Scientist: The target is a GAF domain-containing protein from Verrucomicrobiota. Its site combines a proline-rich loop, neighbouring strands and a positively charged patch on a helix.

The target sequence is: MSSKRQKVEIALALGFFLRKIASPRMKETTCKKLQEIGAFALAGGCTRKRMKQLVEMIRAARNYRWLAVYKIVKDEFVILAGTGNEPPTYPQFPITQGLCGAALESGKPIIVGDVHKDPRHLPAFHTTRSEIVVPMRNNEHQRILGMLDVESDKLNAFDEEDRQFLERAGGLIAHCLH

The starting design, a 75-residue minibinder, is: MKFPKFSSPKQALDRAQYIYLQISDDGDDDDDSKMSDEDKEKLEKALKKLAKEAKKLGFKLSYEDLLKAIKERYQ

A model of the two together, with the target as the first chain:
């Protein structure tokens, strides 16, 4: 009974995923990486081990320095998975803080070319110079369940293609945040 | 620019719990054990480093305090 409902839910997510990855603004190589991420996400459940692999696949797809997925739990962002071995300074913080808090309030992605010029910045690492945060939504409810946070030590590291890719990748794994 | 510092003991505990999750896995195996001896050594080293950093900032958080917080979450 629950297994059949789960398979139906996965099939619906796949249909949404296929429509999303047909974006005309992404390079073919980026689209192929997104397809690989989607296939991996649909092949199994939402264990911590699989979430670690998914965030690493997202990082490697565009050679990001660091990224993490935060879930919204009550009034806090709580990290579920991040790349690399070094933890961010604040693996858990109020939903009112950081660029993640600003993105939750606006409901839209935020790209900051120089975090030292943005007072909203709550650095994961002292070396961070630019950041993109992208709300993660459930396909069925459009509710923001968490944030995909990507940080770089280079100025102006993120553009519109990164935003499109990260919105699509976030949508592929948002069901793991319920 | 300077590395952001802990402003509360809770932030240090949150980092300890994430370090544990980063090293441990909750895979699908039926085995009771989740950590190898190598992973246990990594965890010990990381928590001792975290306790040392917390002490430099004036917080009274020992390695044992951090380990206790992890056990309360995952036991």

How do they meet?

Colleague: Every structure and binding outcome here is predicted by computation rather than measured. The binder's first helix lies across the target loop from Pro87 to Pro91, with binder Tyr18 also reaching target Ile79. The end of that helix and the loop after it meet target Arg48 and Lys52.

Scientist: Each step mutates the best design so far, the parent. What does binder Arg15 to Ile do?

Colleague: Predicted affinity rises sharply, and this becomes the parent. In the first helix, Arg15 rests against target Thr89 and Pro91, whereas Ile15 contacts Pro87 and Pro91. A compact hydrophobic side chain probably suits those proline rings better than a long charged one. The binder's N-terminal loop also trades some contacts for target Pro87, and binder Gln11 gains a hydrogen bond to the backbone of target Thr89.

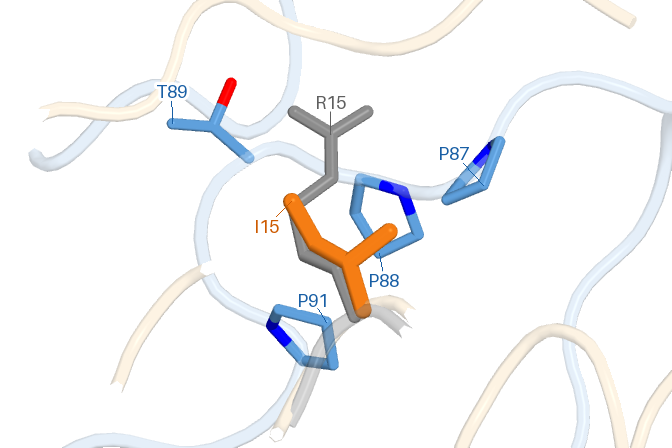
Binder Arg15 (old side chain, gray) to Ile (new, orange), with target Pro87, Pro88, Thr89 and Pro91 in blue. The close-ups each come from a single predicted structure, whose polar contacts are dashed; the discussion ignores those that don't recur across predictions.

Scientist: What about Met1 to Leu with Gln11 to Met?

Colleague: Predicted binding is reduced, so the parent stays. At the binder's N-terminus, Leu1 gives up target Pro87 and only grazes Asn85. In the first helix, Met11 keeps contact with target Tyr90 but lacks the amide that bonds to Thr89. Either loss could be responsible.

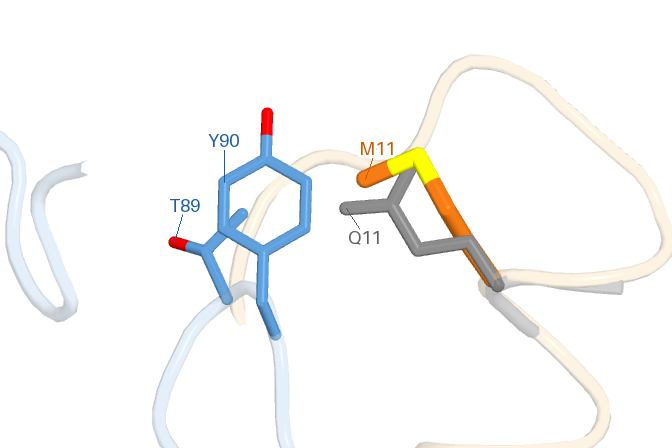
Binder Gln11 to Met, beside target Thr89 and Tyr90.

Scientist: And Pro4 to Ala with Gln17 to Lys?

Colleague: Predicted binding is essentially unchanged, and neither is kept. In the binder's N-terminal loop, Ala4 retains target Thr89 but loses Pro87, a contact that seems dispensable. Position 17, in the first helix, only brushes target Gln92 with either side chain.

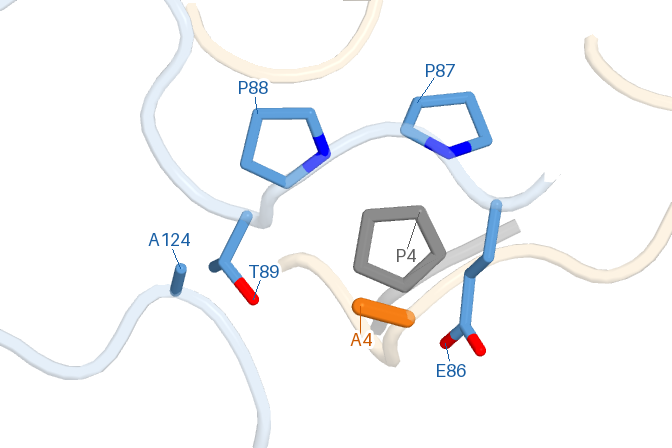
Binder Pro4 to Ala, near target Pro87, Pro88 and Thr89.

Scientist: How does Ile15 to Glu with Arg73 to Glu fare?

Colleague: Predicted affinity falls steeply, and both are discarded. No reliable bound arrangement emerges, so only the parent offers clues. Glu15 would put a charge against target Pro87 and Pro91, and replacing Arg73, in the binder's third helix, may cost its hydrogen bond to target Gln92.

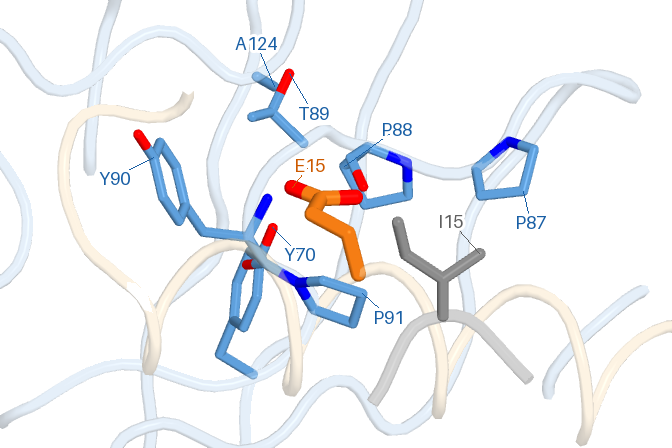
Binder Ile15 to Glu, overlaid on the parent's pose near target Pro87, Thr89 and Pro91.

Scientist: Suppose Gln11 to Met comes with Asp14 to Glu?

Colleague: That pair is expected to hurt, and the parent stands. Binder Met11 again contacts target Tyr90 without bonding to Thr89. One helical turn along, Glu14 keeps target Gln92 but loses Pro91. Met11 recurs in both weakened variants, which makes it a suspect, though neither isolates it.

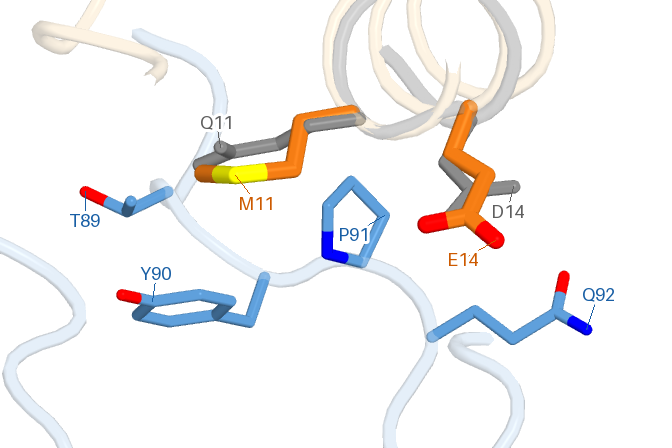
Binder Gln11 to Met and Asp14 to Glu, with target Thr89 through Gln92.

Scientist: What happens with Tyr18 to Gln, Leu21 to Tyr, Asp25 to Gln and Tyr74 to Asp?

Colleague: Predicted binding is greatly reduced, with no dependable placement of the binder, and the set is dropped. In the parent, Tyr18 nestles against target Ile79, Pro87, Pro88 and Pro91 and hydrogen-bonds to the Gly82 backbone. Binder Leu21 lies against target Arg48 and Leu80, binder Asp25 forms a salt bridge with target Lys52, and binder Tyr74 skims Arg48. Losing the Tyr18 ring is a plausible cause, but the others may contribute.

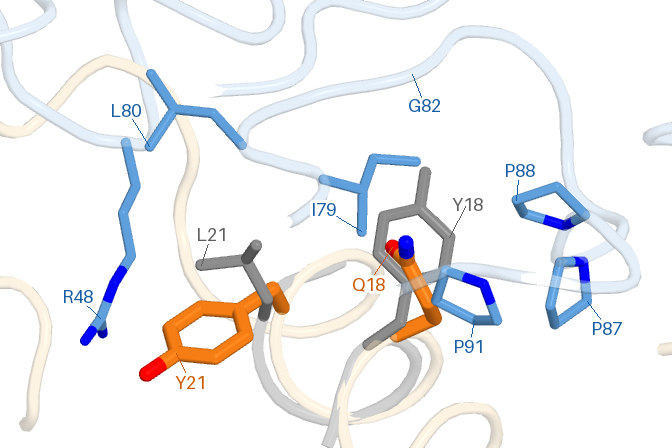
Binder Tyr18 to Gln and Leu21 to Tyr, overlaid on the parent's pose near target Arg48, Ile79, Gly82 and Pro87.

Scientist: And Asp25 to Pro alone?

Colleague: Predicted affinity falls, so Asp25 stays. In the loop after the first helix, Pro25 makes a backbone hydrogen bond with target Lys49 but loses the salt bridge to target Lys52. The backbones of binder Leu21 and Ser24 also let go of Lys52. Proline probably both removes a useful charge and reshapes the loop around that lysine.

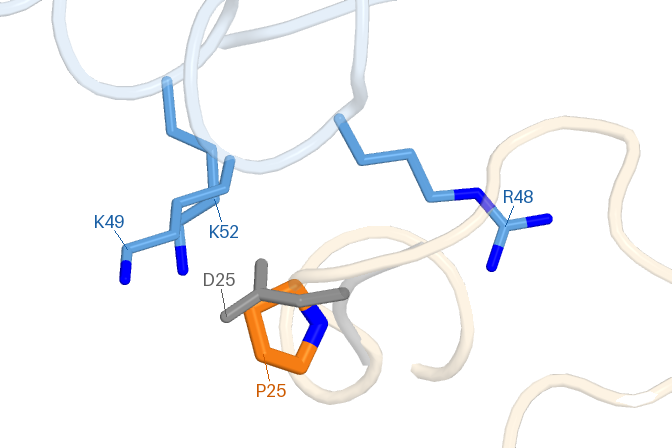
Binder Asp25 to Pro, beside target Arg48, Lys49 and Lys52.

Scientist: What comes of Asp14 to Tyr with Ile19 to Val?

Colleague: Predicted binding is improved, and both first-helix mutations enter the parent. Their partners stay the same: position 14 contacts target Pro91 and Gln92, and position 19 lightly touches target Pro87. An aromatic ring may cover Pro91 better than a carboxylate, but the step doesn't separate the mutations.

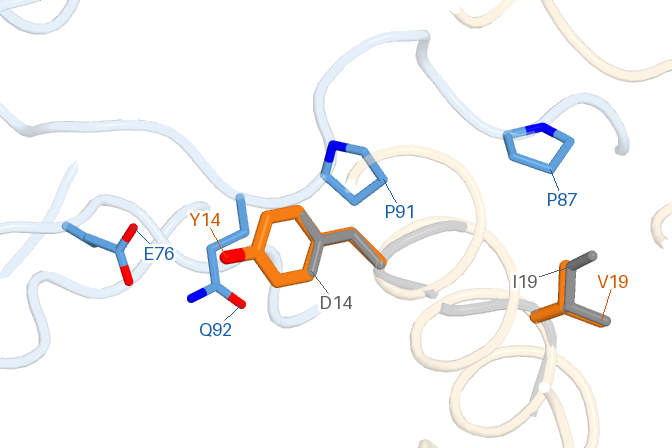
Binder Asp14 to Tyr and Ile19 to Val, with target Glu76, Pro87, Pro91 and Gln92.

Scientist: How about Lys2 to Leu, Gln11 to Asn, Leu21 to Met and Asp26 to Arg?

Colleague: Together they are expected to hurt, and none is kept. Binder Leu2 and Asn11 preserve the earlier contacts. Met21 reaches target Leu80 but loses the backbone bond to Lys52. In the following loop, Asp26 bonds to the backbone of target Arg48, while Arg26 hardly meets that residue, perhaps through charge repulsion. Hydrogen bonds from binder Tyr18 to target Gly82 and binder Ser24 to target Lys52 also disappear.

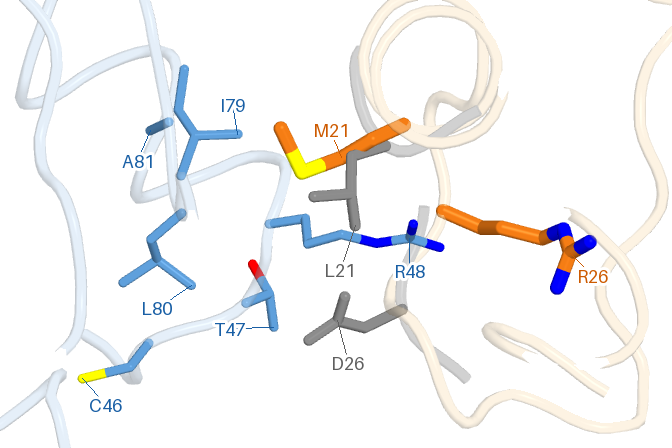
Binder Leu21 to Met and Asp26 to Arg, near target Thr47, Arg48 and Leu80.

Scientist: What does Tyr18 to Val do by itself?

Colleague: Predicted affinity drops sharply, leaving no trustworthy bound structure, and Tyr18 is retained. Valine is presumably too short to span target Ile79 and the prolines, and it has no hydroxyl to offer the backbone of target Gly82. Being hydrophobic seems insufficient here.

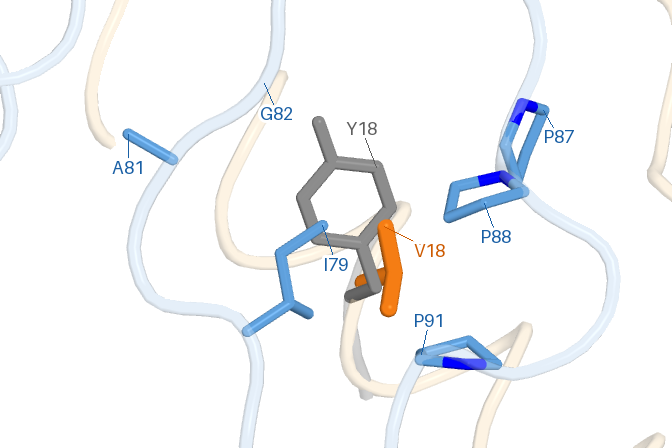
Binder Tyr18 to Val, overlaid on the parent's pose among target Ile79, Gly82, Pro87, Pro88 and Pro91.

Scientist: And Ile70 to Val?

Colleague: Predicted affinity holds about level, and the parent remains. Neither side chain at this third-helix position has a lasting contact with the target. Binder Gln22 gains a hydrogen bond to the backbone of target Asn85, without evident benefit.

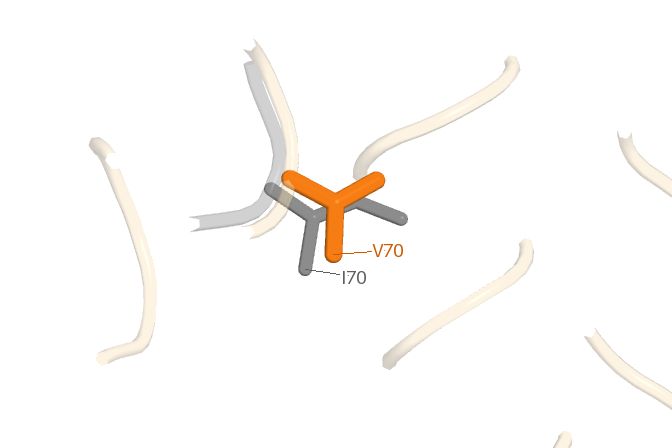
Binder Ile70 to Val, with no target residue close enough to draw.

Scientist: What about Leu13 to Lys?

Colleague: It is expected to make little difference and isn't adopted. Although position 13 belongs to the binder's first helix, neither leucine nor lysine steadily engages the target there.

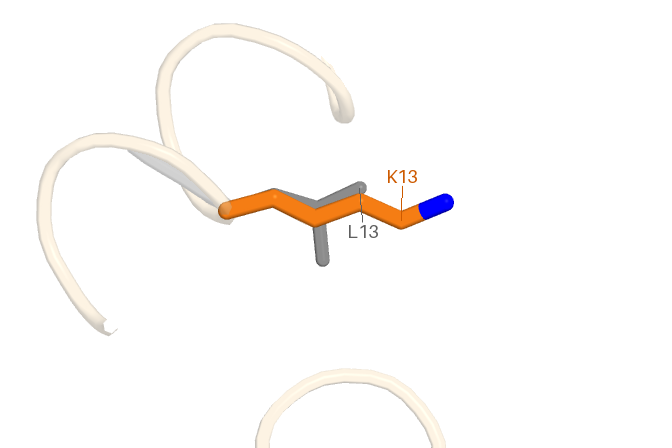
Binder Leu13 to Lys, with no target residue nearby.

Scientist: And the charge reversal Lys68 to Glu?

Colleague: Predicted binding is about the same, so the parent is unaltered. This third-helix position has no persistent target partner before or after, which probably explains its indifference to charge.

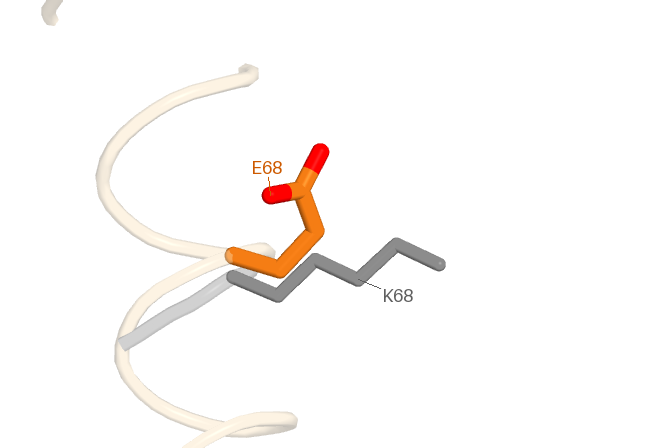
Binder Lys68 to Glu, with no target residue within drawing range.

Scientist: What if Ser7 to Pro, Asp32 to Val, Lys68 to Glu and Ile70 to Val come together?

Colleague: Predicted affinity rises, and all four are carried forward. In the N-terminal loop, Pro7 settles against target Tyr90, where Ser7 has no stable contact. The other three still lack steady target partners. Elsewhere, binder Asp30 gains a salt bridge to target Arg48, binder Gln22 shifts its hydrogen bond from the backbone of target Gly84 to Asn85, and binder Gln11 loses its bond to target Thr89. Proline against an aromatic ring is an attractive explanation, since Glu68 and Val70 are each neutral alone, but Val32 could matter by repositioning the Asp30 loop.

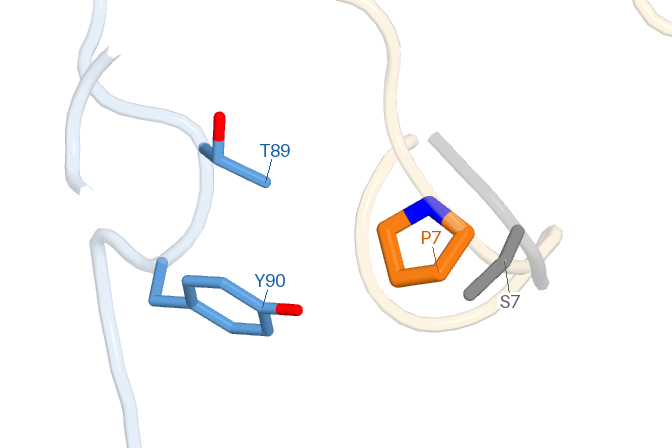
Binder Ser7 to Pro, beside target Thr89 and Tyr90.

Scientist: How do Lys2 to Thr, Gln11 to Val, Ile15 to Thr and Ile23 to Phe fare?

Colleague: They reduce predicted binding and are set aside. Binder Thr2 adds hydrogen bonds to target Asn85 and Glu86, but the first helix loosens. Val11 only skims the target loop, Thr15 loses target Pro91, and Phe23 loses a faint touch on target Lys52. Binder Tyr18 also slips off target Pro88 and Pro91, and binder Leu21 loses its bond to Lys52. The new polar contacts apparently cannot compensate.

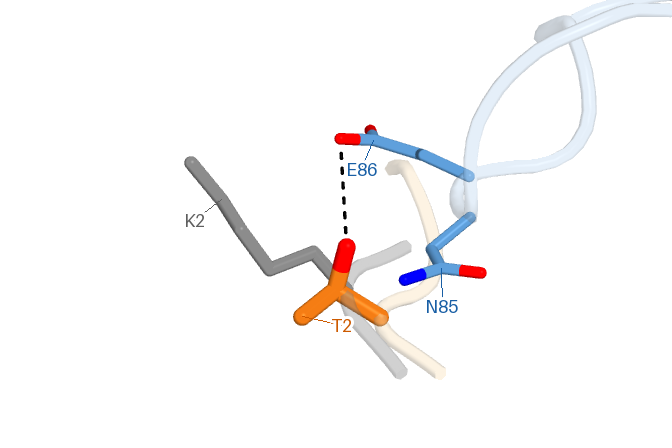
Binder Lys2 to Thr, beside target Asn85 and Glu86.

Scientist: What does Tyr20 to Gln do?

Colleague: Predicted affinity falls a long way, no convincing complex emerges, and Tyr20 stays. This first-helix residue only grazes target Arg48 in the parent, so its contacts don't explain the result. It might support the binder's own fold.

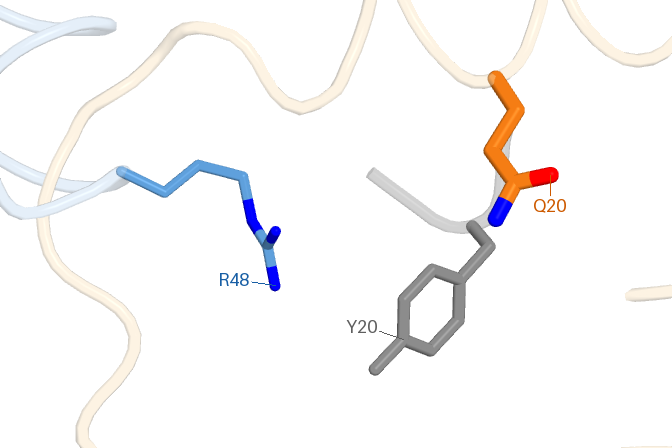
Binder Tyr20 to Gln, overlaid on the parent's pose near target Arg48.

Scientist: And Gln11 to Leu?

Colleague: It is expected to hurt badly and is rejected, with the binder's placement left uncertain. In this parent, Gln11 lies against target Tyr90 but already lacks the Thr89 hydrogen bond, so losing that bond can't be the reason. Branched leucine may fit poorly there, though the contacts don't account for so large an effect.

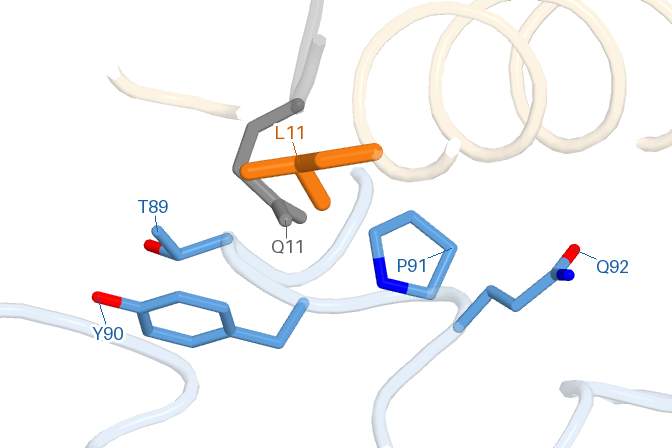
Binder Gln11 to Leu, overlaid on the parent's pose with target Thr89 through Gln92.

Scientist: What about the binder's own Lys49 to Glu?

Colleague: Predicted binding is effectively unchanged, and the mutation isn't kept. This second-helix position makes no sustained target contact either way. Binder Asp25 stops touching target Lys49 but keeps its salt bridge to target Lys52.

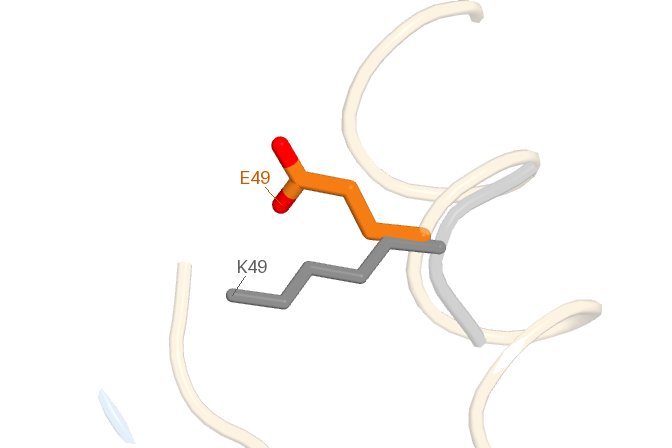
Binder Lys49 to Glu, with no target residue near enough to show.

Scientist: Which design is best overall?

Colleague: The one combining Ser7 to Pro, Asp14 to Tyr, Arg15 to Ile, Ile19 to Val, Asp32 to Val, Lys68 to Glu and Ile70 to Val. Its predicted binding is greatly improved over the start, and its interface is modelled with confidence.

Its sequence is: MKFPKFPSPKQALYIAQYVYLQISDDGDDDDVSKMSDEDKEKLEKALKKLAKEAKKLGFKLSYEDLLEAVKERYQ

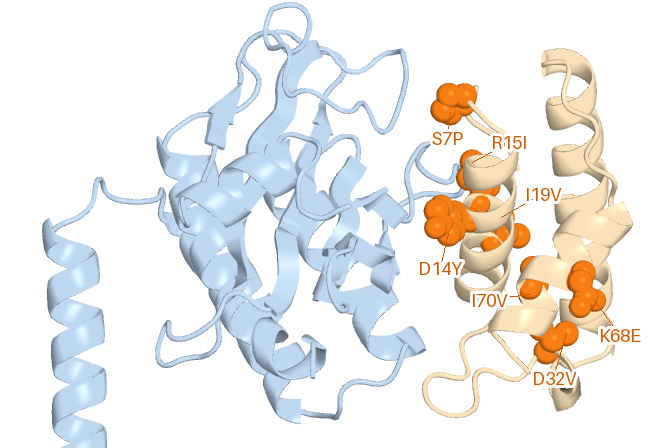
The whole final complex, with the target pale blue, the binder pale orange and side chains that differ from the start as orange spheres.

Scientist: So what does this target want from a binder?

Colleague: The predictions favor a helix that covers the target's proline-rich loop with hydrophobic and aromatic side chains. The clearest evidence is for binder Ile15 against target Pro87 and Pro91, and binder Tyr18 spanning target Ile79 and the prolines while bonding to Gly82. Binder Pro7 and Tyr14 also lie on that loop, though each arrives with other mutations. Binder Gln11 and Tyr20 are favored too, for less obvious reasons.

At target Arg48 and Lys52, the predictions favor an acidic binder loop, with Asp25 and Asp30 making salt bridges and the backbone of positions 21, 22 and 24 bonding to Lys52. They argue against a charge at binder position 15, a small side chain at 18, leucine at 11, glutamine at 20 and proline at 25. Single mutations away from the interface, at binder positions 13, 49, 68 and 70, leave predicted binding about where it is.